# Antibody substitutions at the surface of a PRC-barrel domain

The binder covers a surface of a PRC-barrel domain containing protein made up of a short helix, several strands and their adjoining loops. Aspartates and glutamates lie across this surface, alongside exposed isoleucine and tyrosine side chains. The binder is an antibody Fv.

Target sequence: MTQNVTEDDEGKPIKHGNDKVGRVIDVEHGTAYVDPDPGITETVMSKLGWADRDEDTYPLQEASIETITDDEIRLSE

Starting design: VH: EVQLVESGGGLVKPGGSLRLSCAASGFTFSDYFMHWVRQAPGKGLEWVSSISSYGRLIYYADSVKGRFTISRDNSGNSLFLQMNSLRVEDTAVYYCARLYIDRRNGVTYRIIDNWGQGTLVTVSS VL: QSVLTQTPSASGTPGQRVTISCSGSRSNIGETPVYWFQQFPGAAPQLLIYRNDERASGVPARFSGSKSDTSASLAISGLRSEDEAHYYCAAKQQGSDRWVFGGGTKVTVL

Folding the sequences together gives this model.
Amino acid sequence: MTQNVTEDDEGKPIKHGNDKVGRVIDVEHGTAYVDPDPGITETVMSKLGWADRDEDTYPLQEASIETITDDEIRLSE
Amino acid sequence: EVQLVESGGGLVKPGGSLRLSCAASGFTFSDYFMHWVRQAPGKGLEWVSSISSYGRLIYYADSVKGRFTISRDNSGNSLFLQMNSLRVEDTAVYYCARLYIDRRNGVTYRIIDNWGQGTLVTVSS
Amino acid sequence: QSVLTQTPSASGTPGQRVTISCSGSRSNIGETPVYWFQQFPGAAPQLLIYRNDERASGVPARFSGSKSDTSASLAISGLRSEDEAHYYCAAKQQGSDRWVFGGGTKVTVL
Repeated sequence: MTQNVTEDDEGKPIKHGNDKVGRVIDVEHGTAYVDPDPGITETVMSKLGWADRDEDTYPLQEASIETITDDEIRLSE
Repeated sequence: EVQLVESGGGLVKPGGSLRLSCAASGFTFSDYFMHWVRQAPGKGLEWVSSISSYGRLIYYADSVKGRFTISRDNSGNSLFLQMNSLRVEDTAVYYCARLYIDRRNGVTYRIIDNWGQGTLVTVSS
Repeated sequence: QSVLTQTPSASGTPGQRVTISCSGSRSNIGETPVYWFQQFPGAAPQLLIYRNDERASGVPARFSGSKSDTSASLAISGLRSEDEAHYYCAAKQQGSDRWVFGGGTKVTVL
């Protein structure tokens, strides 16, 4: 079941397992736009479809989201 | 037409305080990140602070952290910078600037596209 | 000290090509797009180039940008007297909305 992202999710960290991999910097039309953390691995980037060069923020697809909590957005495995 | 108008600058002694304002018009203010950037006389540009559209993300340059507070009033289309414990090295023209996020053909760009005219802050004994 | 390093000045005669360099680090120029701003005396900066090599609206084609590794370049071909200004490179630090600027390059038209 896909959860809807809202403006209340601005600023939430993005978690993959226990690791923070980015942060929501903007939300438009239900889509979170994410600034990846400097330590994000190429494996996680590829899994999220964030391989396009010259992007400075990346859209987070709803299918990648497991859970949206008050404090964070958790990615599915 | 996008307009950004800074105010609140002036002369203040070291250790003093000032509050800068930036009045925005010609766009939906609550959709945009906002920035303060300063320029000391005869010197280059120095980023000071950023605030997200709804104020949940705030960033400061190390040189001002703990002394300056950025805030915004989206209903009043205004950006603010509260400057406390001012030092001589804070003397500068302070600009507010808008960050536009352009999303075309699935590609996302972050662009500082509009600047105000600046307001001069002078910190001197 | 600016985080990004630019040479302080460059000059040329009308019609010449002038190139401005900007050096940074992996965490800014190496990983995020580079921007260039033009500032005329007494005026606020104006966006010139974004995303390394894209011209802002109304910017003449004689301005071009490029990036390689942790360095960026702005070129002005066919230099004109109205190009006399200060030019600043800028980049974002990866993982935040923190921005860094170069120290600026004054372009003089002789």

All structures and effects on binding are computed, not measured. Numbering is sequential along each chain and follows no antibody scheme. Binder residues are marked heavy-chain or light-chain, and all others belong to the target. Each trial starts from, and is compared with, the best design so far.

## Trial 1

Heavy-chain R103K and R110V are combined with light-chain G95R. In CDR-H3, heavy-chain Arg103 forms salt bridges with target Asp26 and Glu28, and heavy-chain Arg110 with Asp35. The glycine only grazes the target around Pro36.

Predicted affinity is essentially unchanged, and the substitutions are not kept. Those salt bridges disappear, although the lysine hydrogen-bonds to Tyr33, the valine rests against Asp56 and Thr57, and the new arginine meets Pro36. Gains and losses may cancel.

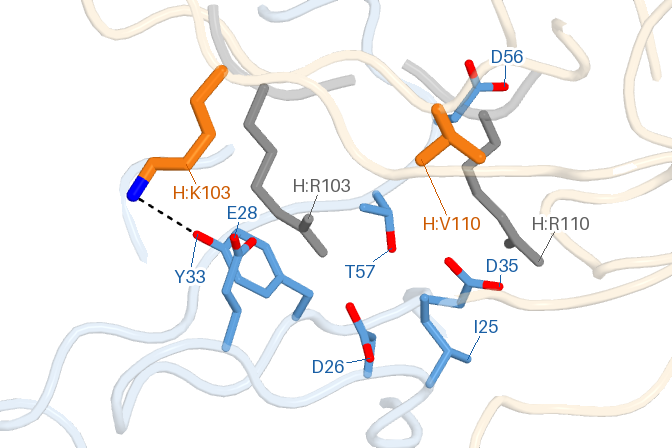
Heavy-chain R103K and R110V with target Asp26, Glu28, Tyr33 and Asp35; old side chains are gray, new ones orange and target residues blue. Each close-up shows one of several predicted models, with close polar atoms joined by dashes; the description keeps to bonds found in a majority of the models.

## Trial 2

Heavy-chain S53K, G106K and V107K introduce three lysines. The serine, in CDR-H2, lies at the fringe of target Glu10 and Asp26. In CDR-H3, the glycine skims Glu55 and the valine sits against it.

Predicted affinity increases, and all three are carried forward. Heavy-chain Lys53 forms a salt bridge with Asp26 and heavy-chain Lys107 with Asp52, while heavy-chain Lys106 stays peripheral. Charge complementarity is the likely reason, though no single lysine can be credited.

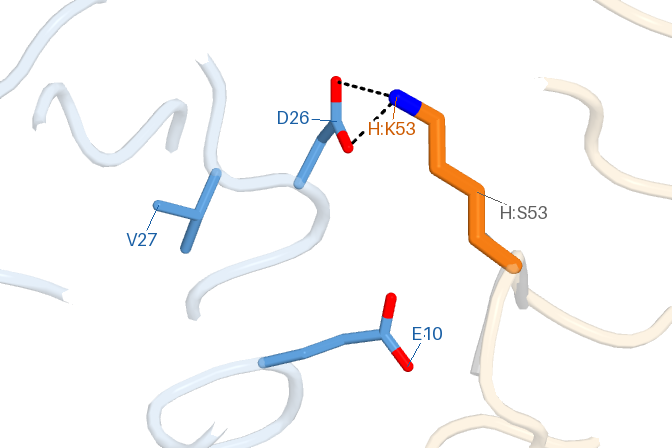
Heavy-chain S53K with target Glu10, Asp26 and Val27.

## Trial 3

Light-chain Q94K replaces a CDR-L3 glutamine that lies against target Pro38.

The substitution is predicted to be harmless but offers no advantage, so it is dropped. The lysine leaves Pro38 and hydrogen-bonds to the Glu55 backbone, apparently exchanging one modest contact for another.

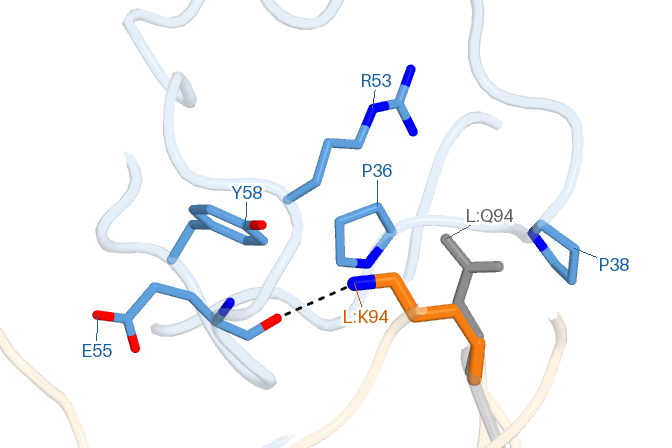
Light-chain Q94K with target Pro38 and Glu55.

## Trial 4

Heavy-chain K107G removes the side chain that pairs with target Asp52 and leans on Glu55.

The result is a predicted gain, and the glycine is retained. It makes little contact itself, but its neighbours engage: heavy-chain Thr108 adds a main-chain hydrogen bond with Thr57, heavy-chain Tyr109 meets Asp56, and heavy-chain Ile101 reaches Ile25. Glycine's conformational freedom may let CDR-H3 settle closer, outweighing the lost salt bridge.

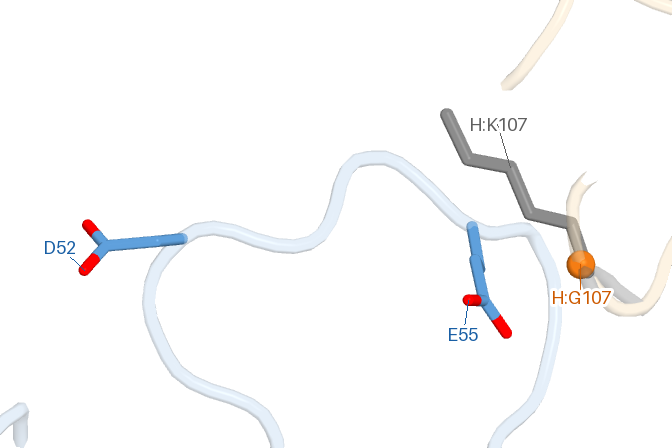
Heavy-chain K107G with target Asp52 and Glu55.

## Trial 5

Heavy-chain R110K alters an arginine that now forms salt bridges with both target Asp35 and Asp56.

Predicted affinity decreases, so arginine stays. Lysine keeps the bridge to Asp35 but loses that to Asp56, perhaps because its amine spans less than a guanidinium group. That explanation is only partial, since valine is tolerated here in trial 1, in an earlier design with other substitutions.

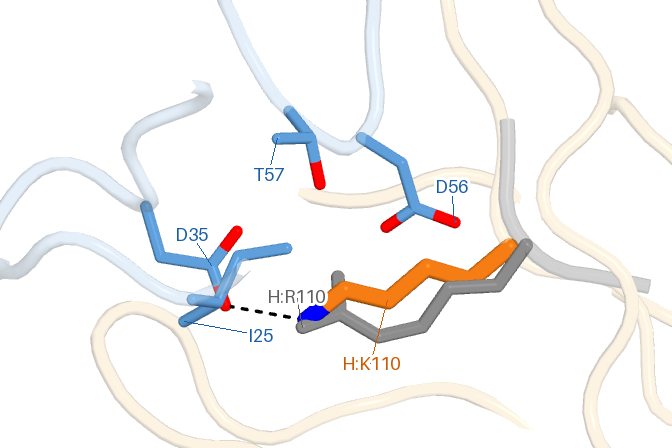
Heavy-chain R110K with target Asp35 and Asp56.

## Trial 6

Heavy-chain F33R and R103W accompany light-chain E31R. The phenylalanine covers target Ile25 and Asp26, the arginine engages Asp26, Glu28 and Tyr33, and the glutamate has no consistent partner.

A large predicted loss follows, and the set is discarded. The variant cannot be placed reliably, so its contacts are unknown. Losing both nonpolar packing and salt bridges over the strands is a plausible cause.

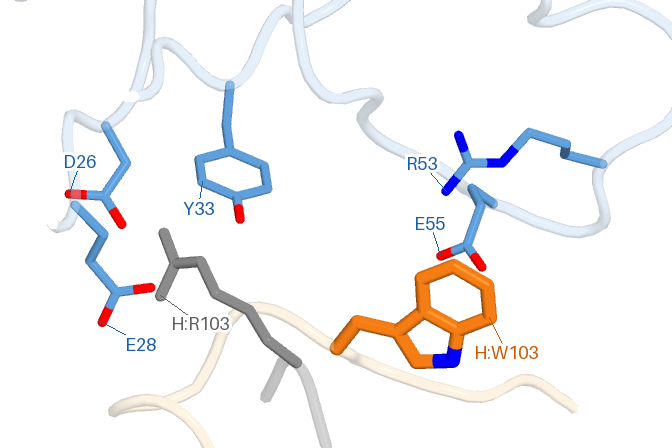
Heavy-chain R103W with target Asp26, Glu28 and Tyr33.

## Trial 7

The substitutions are heavy-chain K53N, L57D and R103F. The lysine and arginine both pair with target Asp26, and the leucine lies across Gly11, Arg23 and Ile25.

Predicted affinity is much lower, and none is kept. No dependable binding orientation emerges. Removing two positive charges while adding a negative one probably suits this acidic surface poorly.

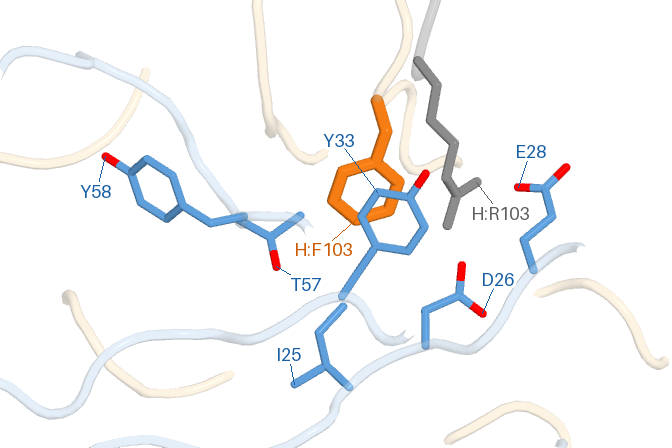
Heavy-chain R103F, with the variant laid onto the earlier design's pose, near target Asp26, Glu28 and Tyr33.

## Trial 8

Heavy-chain K53Y, I101N and Y109H are made together. The lysine bonds to target Glu10 and Asp26, the isoleucine contacts Ile25, Asp26 and Thr57, and the tyrosine lines the loop from Asp54 to Asp56.

The combination is predicted to be very harmful and is set aside. Its modelled complex is too uncertain to interpret, though disturbing several parts of the interface at once could account for the loss.

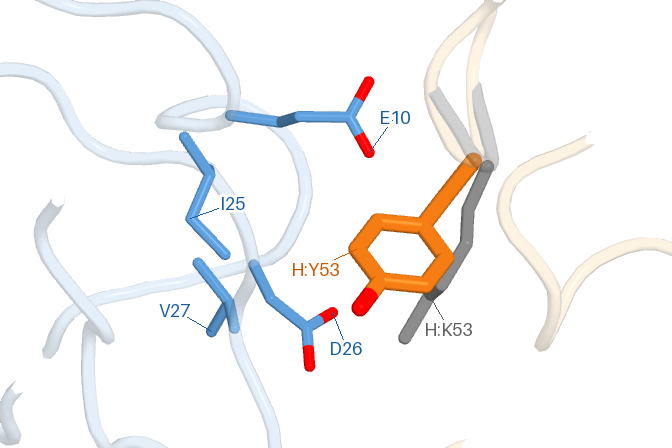
Heavy-chain K53Y, with the variant superposed on the earlier design's pose, near target Glu10 and Asp26.

## Trial 9

Heavy-chain Y54F, L57S and Y59I all fall in CDR-H2. Heavy-chain Tyr54 rests on target Glu7 and Glu10, the leucine covers Gly11, Arg23 and Ile25, and heavy-chain Tyr59 brushes Arg23.

Predicted affinity decreases sharply, leaving the best design so far in place. The phenylalanine retains only Glu7, the serine contacts Glu10 instead of the leucine's patch, and the isoleucine remains marginal. Heavy-chain Ile101 also loses Ile25 and Asp26, so poorer nonpolar coverage may contribute.

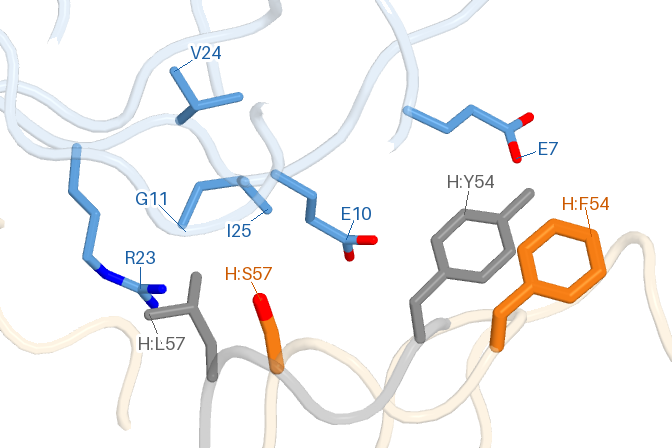
Heavy-chain L57S and Y54F with target Glu7, Glu10, Arg23 and Ile25.

## Trial 10

This trial combines heavy-chain K53L, G55A and R56E. The lysine pairs with target Asp26 and the glycine borders Glu10. The arginine forms a salt bridge with Asp8 in the helix and hydrogen-bonds to Glu7 and Glu10.

The predicted loss is large, and the variant is rejected. It has no trustworthy placement, but two lost salt bridges and a new carboxylate facing the acidic helix are likely liabilities.

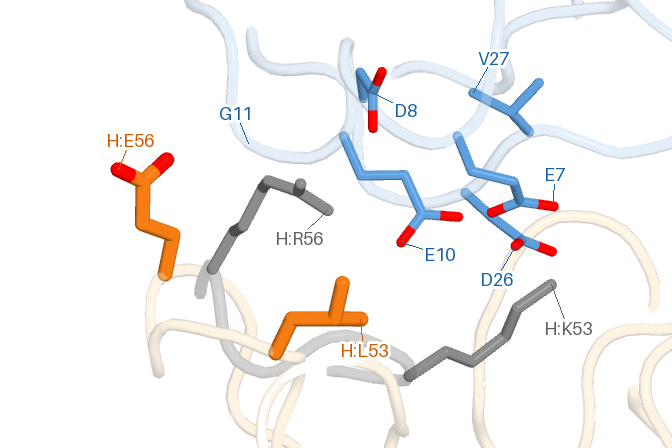
Heavy-chain R56E and K53L with target Glu7, Asp8, Glu10 and Asp26.

## Trial 11

Heavy-chain Y59V, R103V and T108D replace the tyrosine bordering target Arg23, the arginine paired with Asp26 and Glu28, and a threonine that touches Tyr33 and bonds through its backbone to Glu55, Asp56 and Thr57.

Predicted affinity is far lower, and nothing is retained. Neither valine makes appreciable contact, and the new aspartate sits close to Asp26. Attraction at that residue probably gives way in part to repulsion.

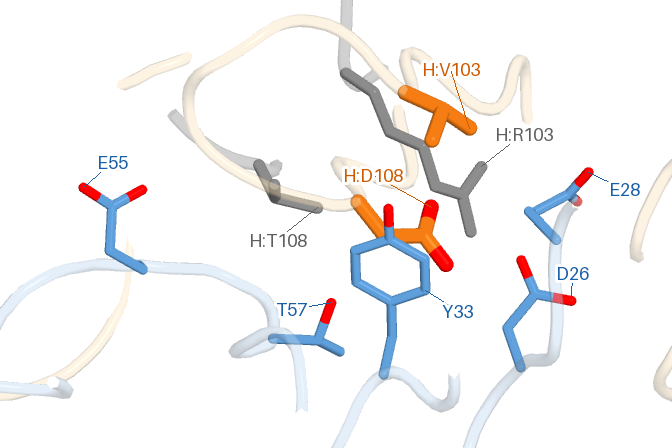
Heavy-chain T108D and R103V with target Asp26, Glu28, Tyr33 and Thr57.

## Trial 12

Heavy-chain R103E and Y109N join light-chain P33V. The arginine bridges target Asp26 and Glu28, the tyrosine runs along Asp54 to Asp56, and the proline abuts Asp56.

Together they bring a large predicted loss and are dropped. The antibody docks differently, with none of the new residues in steady contact. Charge reversal beside two carboxylates may disfavor the original arrangement.

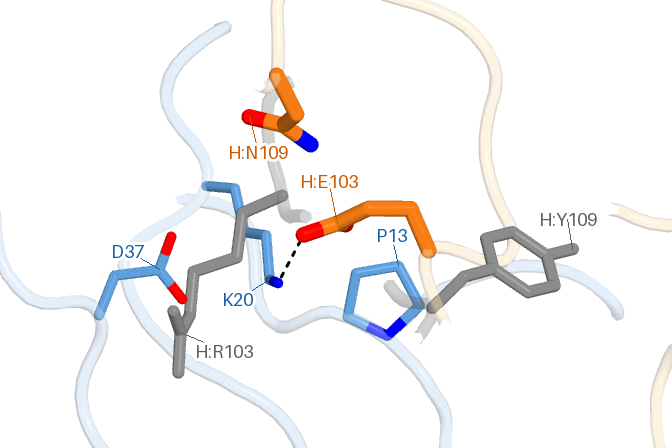
Heavy-chain R103E and Y109N, with the old binder laid onto the new pose, and target Pro13, Lys20 and Asp37.

## Trial 13

Heavy-chain R56Q, L57M and Y109I change the residues facing, respectively, the target helix, the patch around Ile25 and the loop around Glu55.

Predicted affinity holds roughly level, and the set is not adopted. Glutamine gives up the Asp8 salt bridge, but methionine preserves the leucine's contacts and isoleucine still covers Glu55 and Asp56. A new salt bridge from heavy-chain Lys53 to Glu10 may compensate.

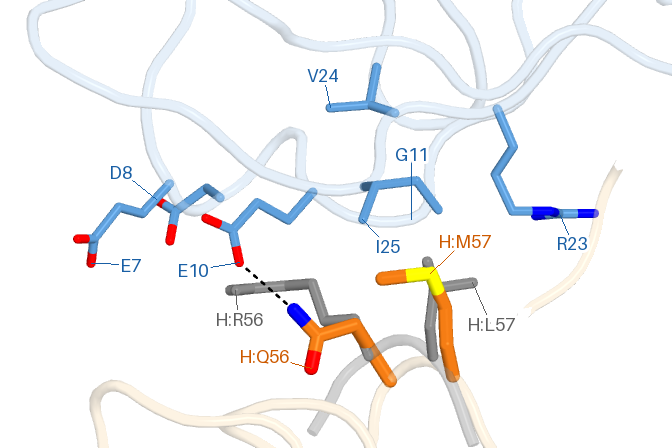
Heavy-chain L57M and R56Q with target Asp8, Glu10, Arg23 and Ile25.

## Trial 14

Heavy-chain R56L, Y59L and G107A replace the arginine paired with target Asp8 and two residues in slight contact with Arg23 and Glu55, respectively.

The set is predicted to be strongly harmful and is discarded. Heavy-chain Leu56 lies against Asp8 and Glu10, the other new residues contribute little contact, and heavy-chain Ile101 loses Ile25 and Asp26. Covering carboxylates with a nonpolar group may be costly, as may restricting the loop's glycine position.

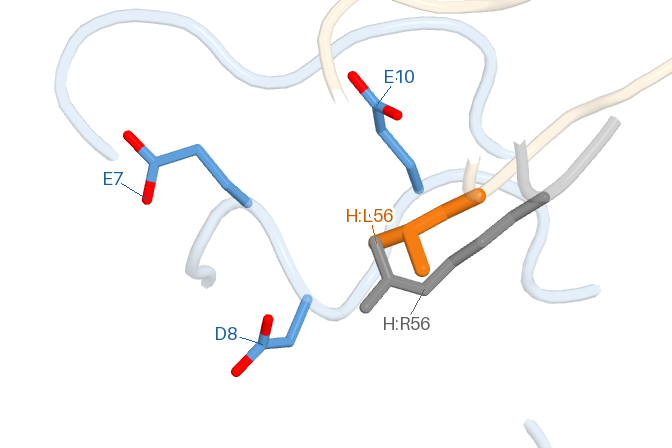
Heavy-chain R56L with target Glu7, Asp8 and Glu10.

## Trial 15

Heavy-chain R56F, Y59R and T108S affect the arginine at the target helix, the tyrosine near Arg23 and the threonine against Tyr33 and Thr57.

Predicted affinity decreases greatly, so none is carried forward. The serine keeps the main-chain bonds with Asp56 and Thr57. The phenylalanine, however, lies among Glu7, Asp8 and Glu10, and the new arginine approaches the like-charged Arg23. Either mismatch could be responsible.

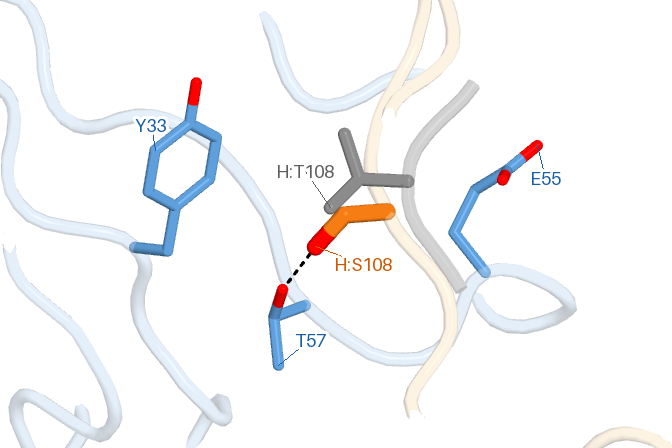
Heavy-chain T108S with target Tyr33, Glu55 and Thr57.

## Trial 16

Heavy-chain R56K is made alone, at the arginine that contacts target Glu7, Asp8 and Glu10.

The predicted effect is neutral, and arginine remains. Lysine preserves the Asp8 salt bridge and the Glu10 contacts, suggesting that either cation serves here.

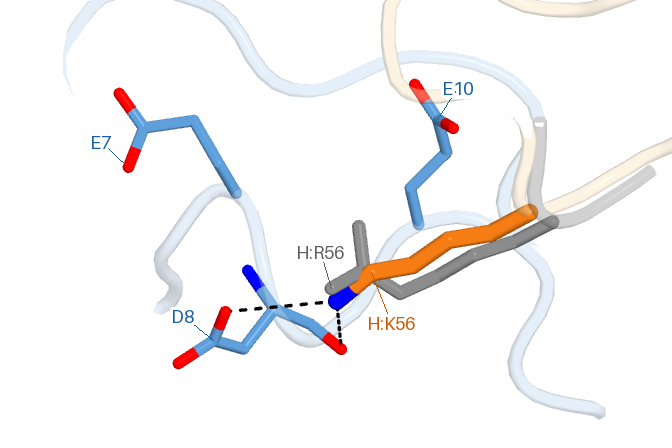
Heavy-chain R56K with target Glu7, Asp8 and Glu10.

## Trial 17

Heavy-chain T108A and Y109I are combined with light-chain N28L. The threonine touches target Tyr33 and Thr57, the tyrosine lines Asp54 to Asp56, and the asparagine has no stable contact.

Predicted affinity is higher, and all three are kept. Alanine maintains the Tyr33 contact and the backbone hydrogen bonds, isoleucine covers Glu55 and Asp56, and leucine stays out of steady contact. Light-chain Glu31 and light-chain Pro33 now reach Arg53 and Asp54, respectively. Smaller CDR-H3 side chains may let the light chain approach, but the individual effects are not separated.

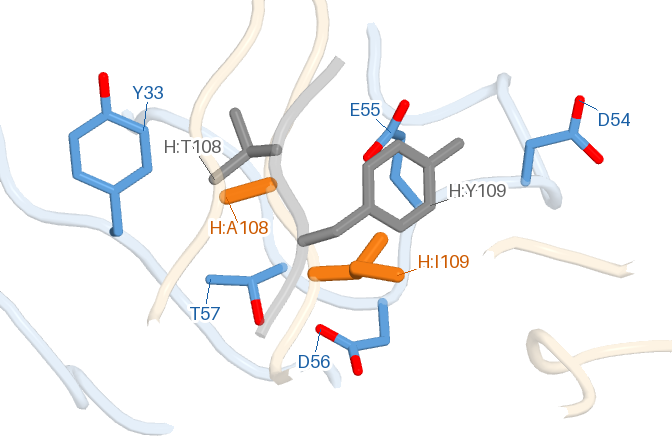
Heavy-chain T108A and Y109I with target Tyr33 and Asp54 through Thr57.

## The resulting design

The best design overall comes from trial 17. It carries heavy-chain S53K, G106K, V107G, T108A and Y109I, plus light-chain N28L. Its predicted affinity is far higher than that of the starting design, and its interface is modelled with confidence.

Final design: VH: EVQLVESGGGLVKPGGSLRLSCAASGFTFSDYFMHWVRQAPGKGLEWVSSISKYGRLIYYADSVKGRFTISRDNSGNSLFLQMNSLRVEDTAVYYCARLYIDRRNKGAIRIIDNWGQGTLVTVSS VL: QSVLTQTPSASGTPGQRVTISCSGSRSLIGETPVYWFQQFPGAAPQLLIYRNDERASGVPARFSGSKSDTSASLAISGLRSEDEAHYYCAAKQQGSDRWVFGGGTKVTVL

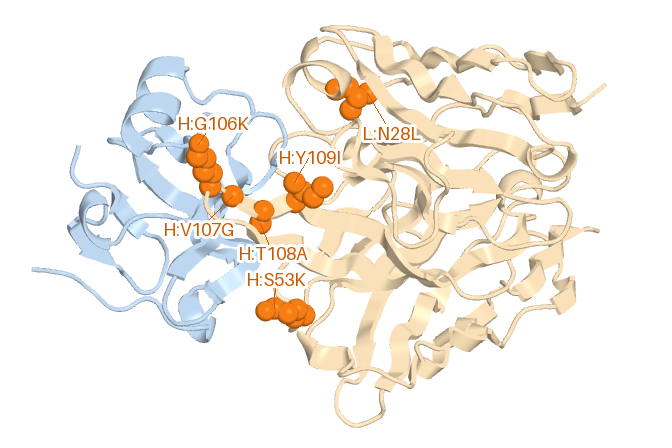
The final complex, with the target pale blue, the binder pale orange and side chains that differ from the start as orange spheres.

## What the target wants from a binder

The predictions favor positive charges placed against particular carboxylates: heavy-chain Lys53 at Glu10 and Asp26, heavy-chain Arg103 at Asp26 and Glu28, and heavy-chain Arg110 and light-chain Lys92 at Asp35. Arginine is preferred to lysine at heavy-chain position 110, whereas heavy-chain position 56 accepts either, and glutamine in one combination.

They also favor nonpolar cover around target Ile25, supplied by heavy-chain Phe33, Leu57 and Ile101. At heavy-chain positions 107 to 109, the preferred pattern is glycine, a small residue and isoleucine, with the backbone hydrogen-bonded to target Asp56 and Thr57. Here, close fit appears to matter more than an extra salt bridge.

The large predicted losses all come from combined substitutions, so individual blame is uncertain. They argue against removing the positive charge at heavy-chain position 53 or 103, making heavy-chain position 57 small and polar, or making heavy-chain position 56 hydrophobic. Every set that replaces heavy-chain Tyr59 also fares badly despite its slight contact, as does every set that adds an acidic side chain facing this acidic surface.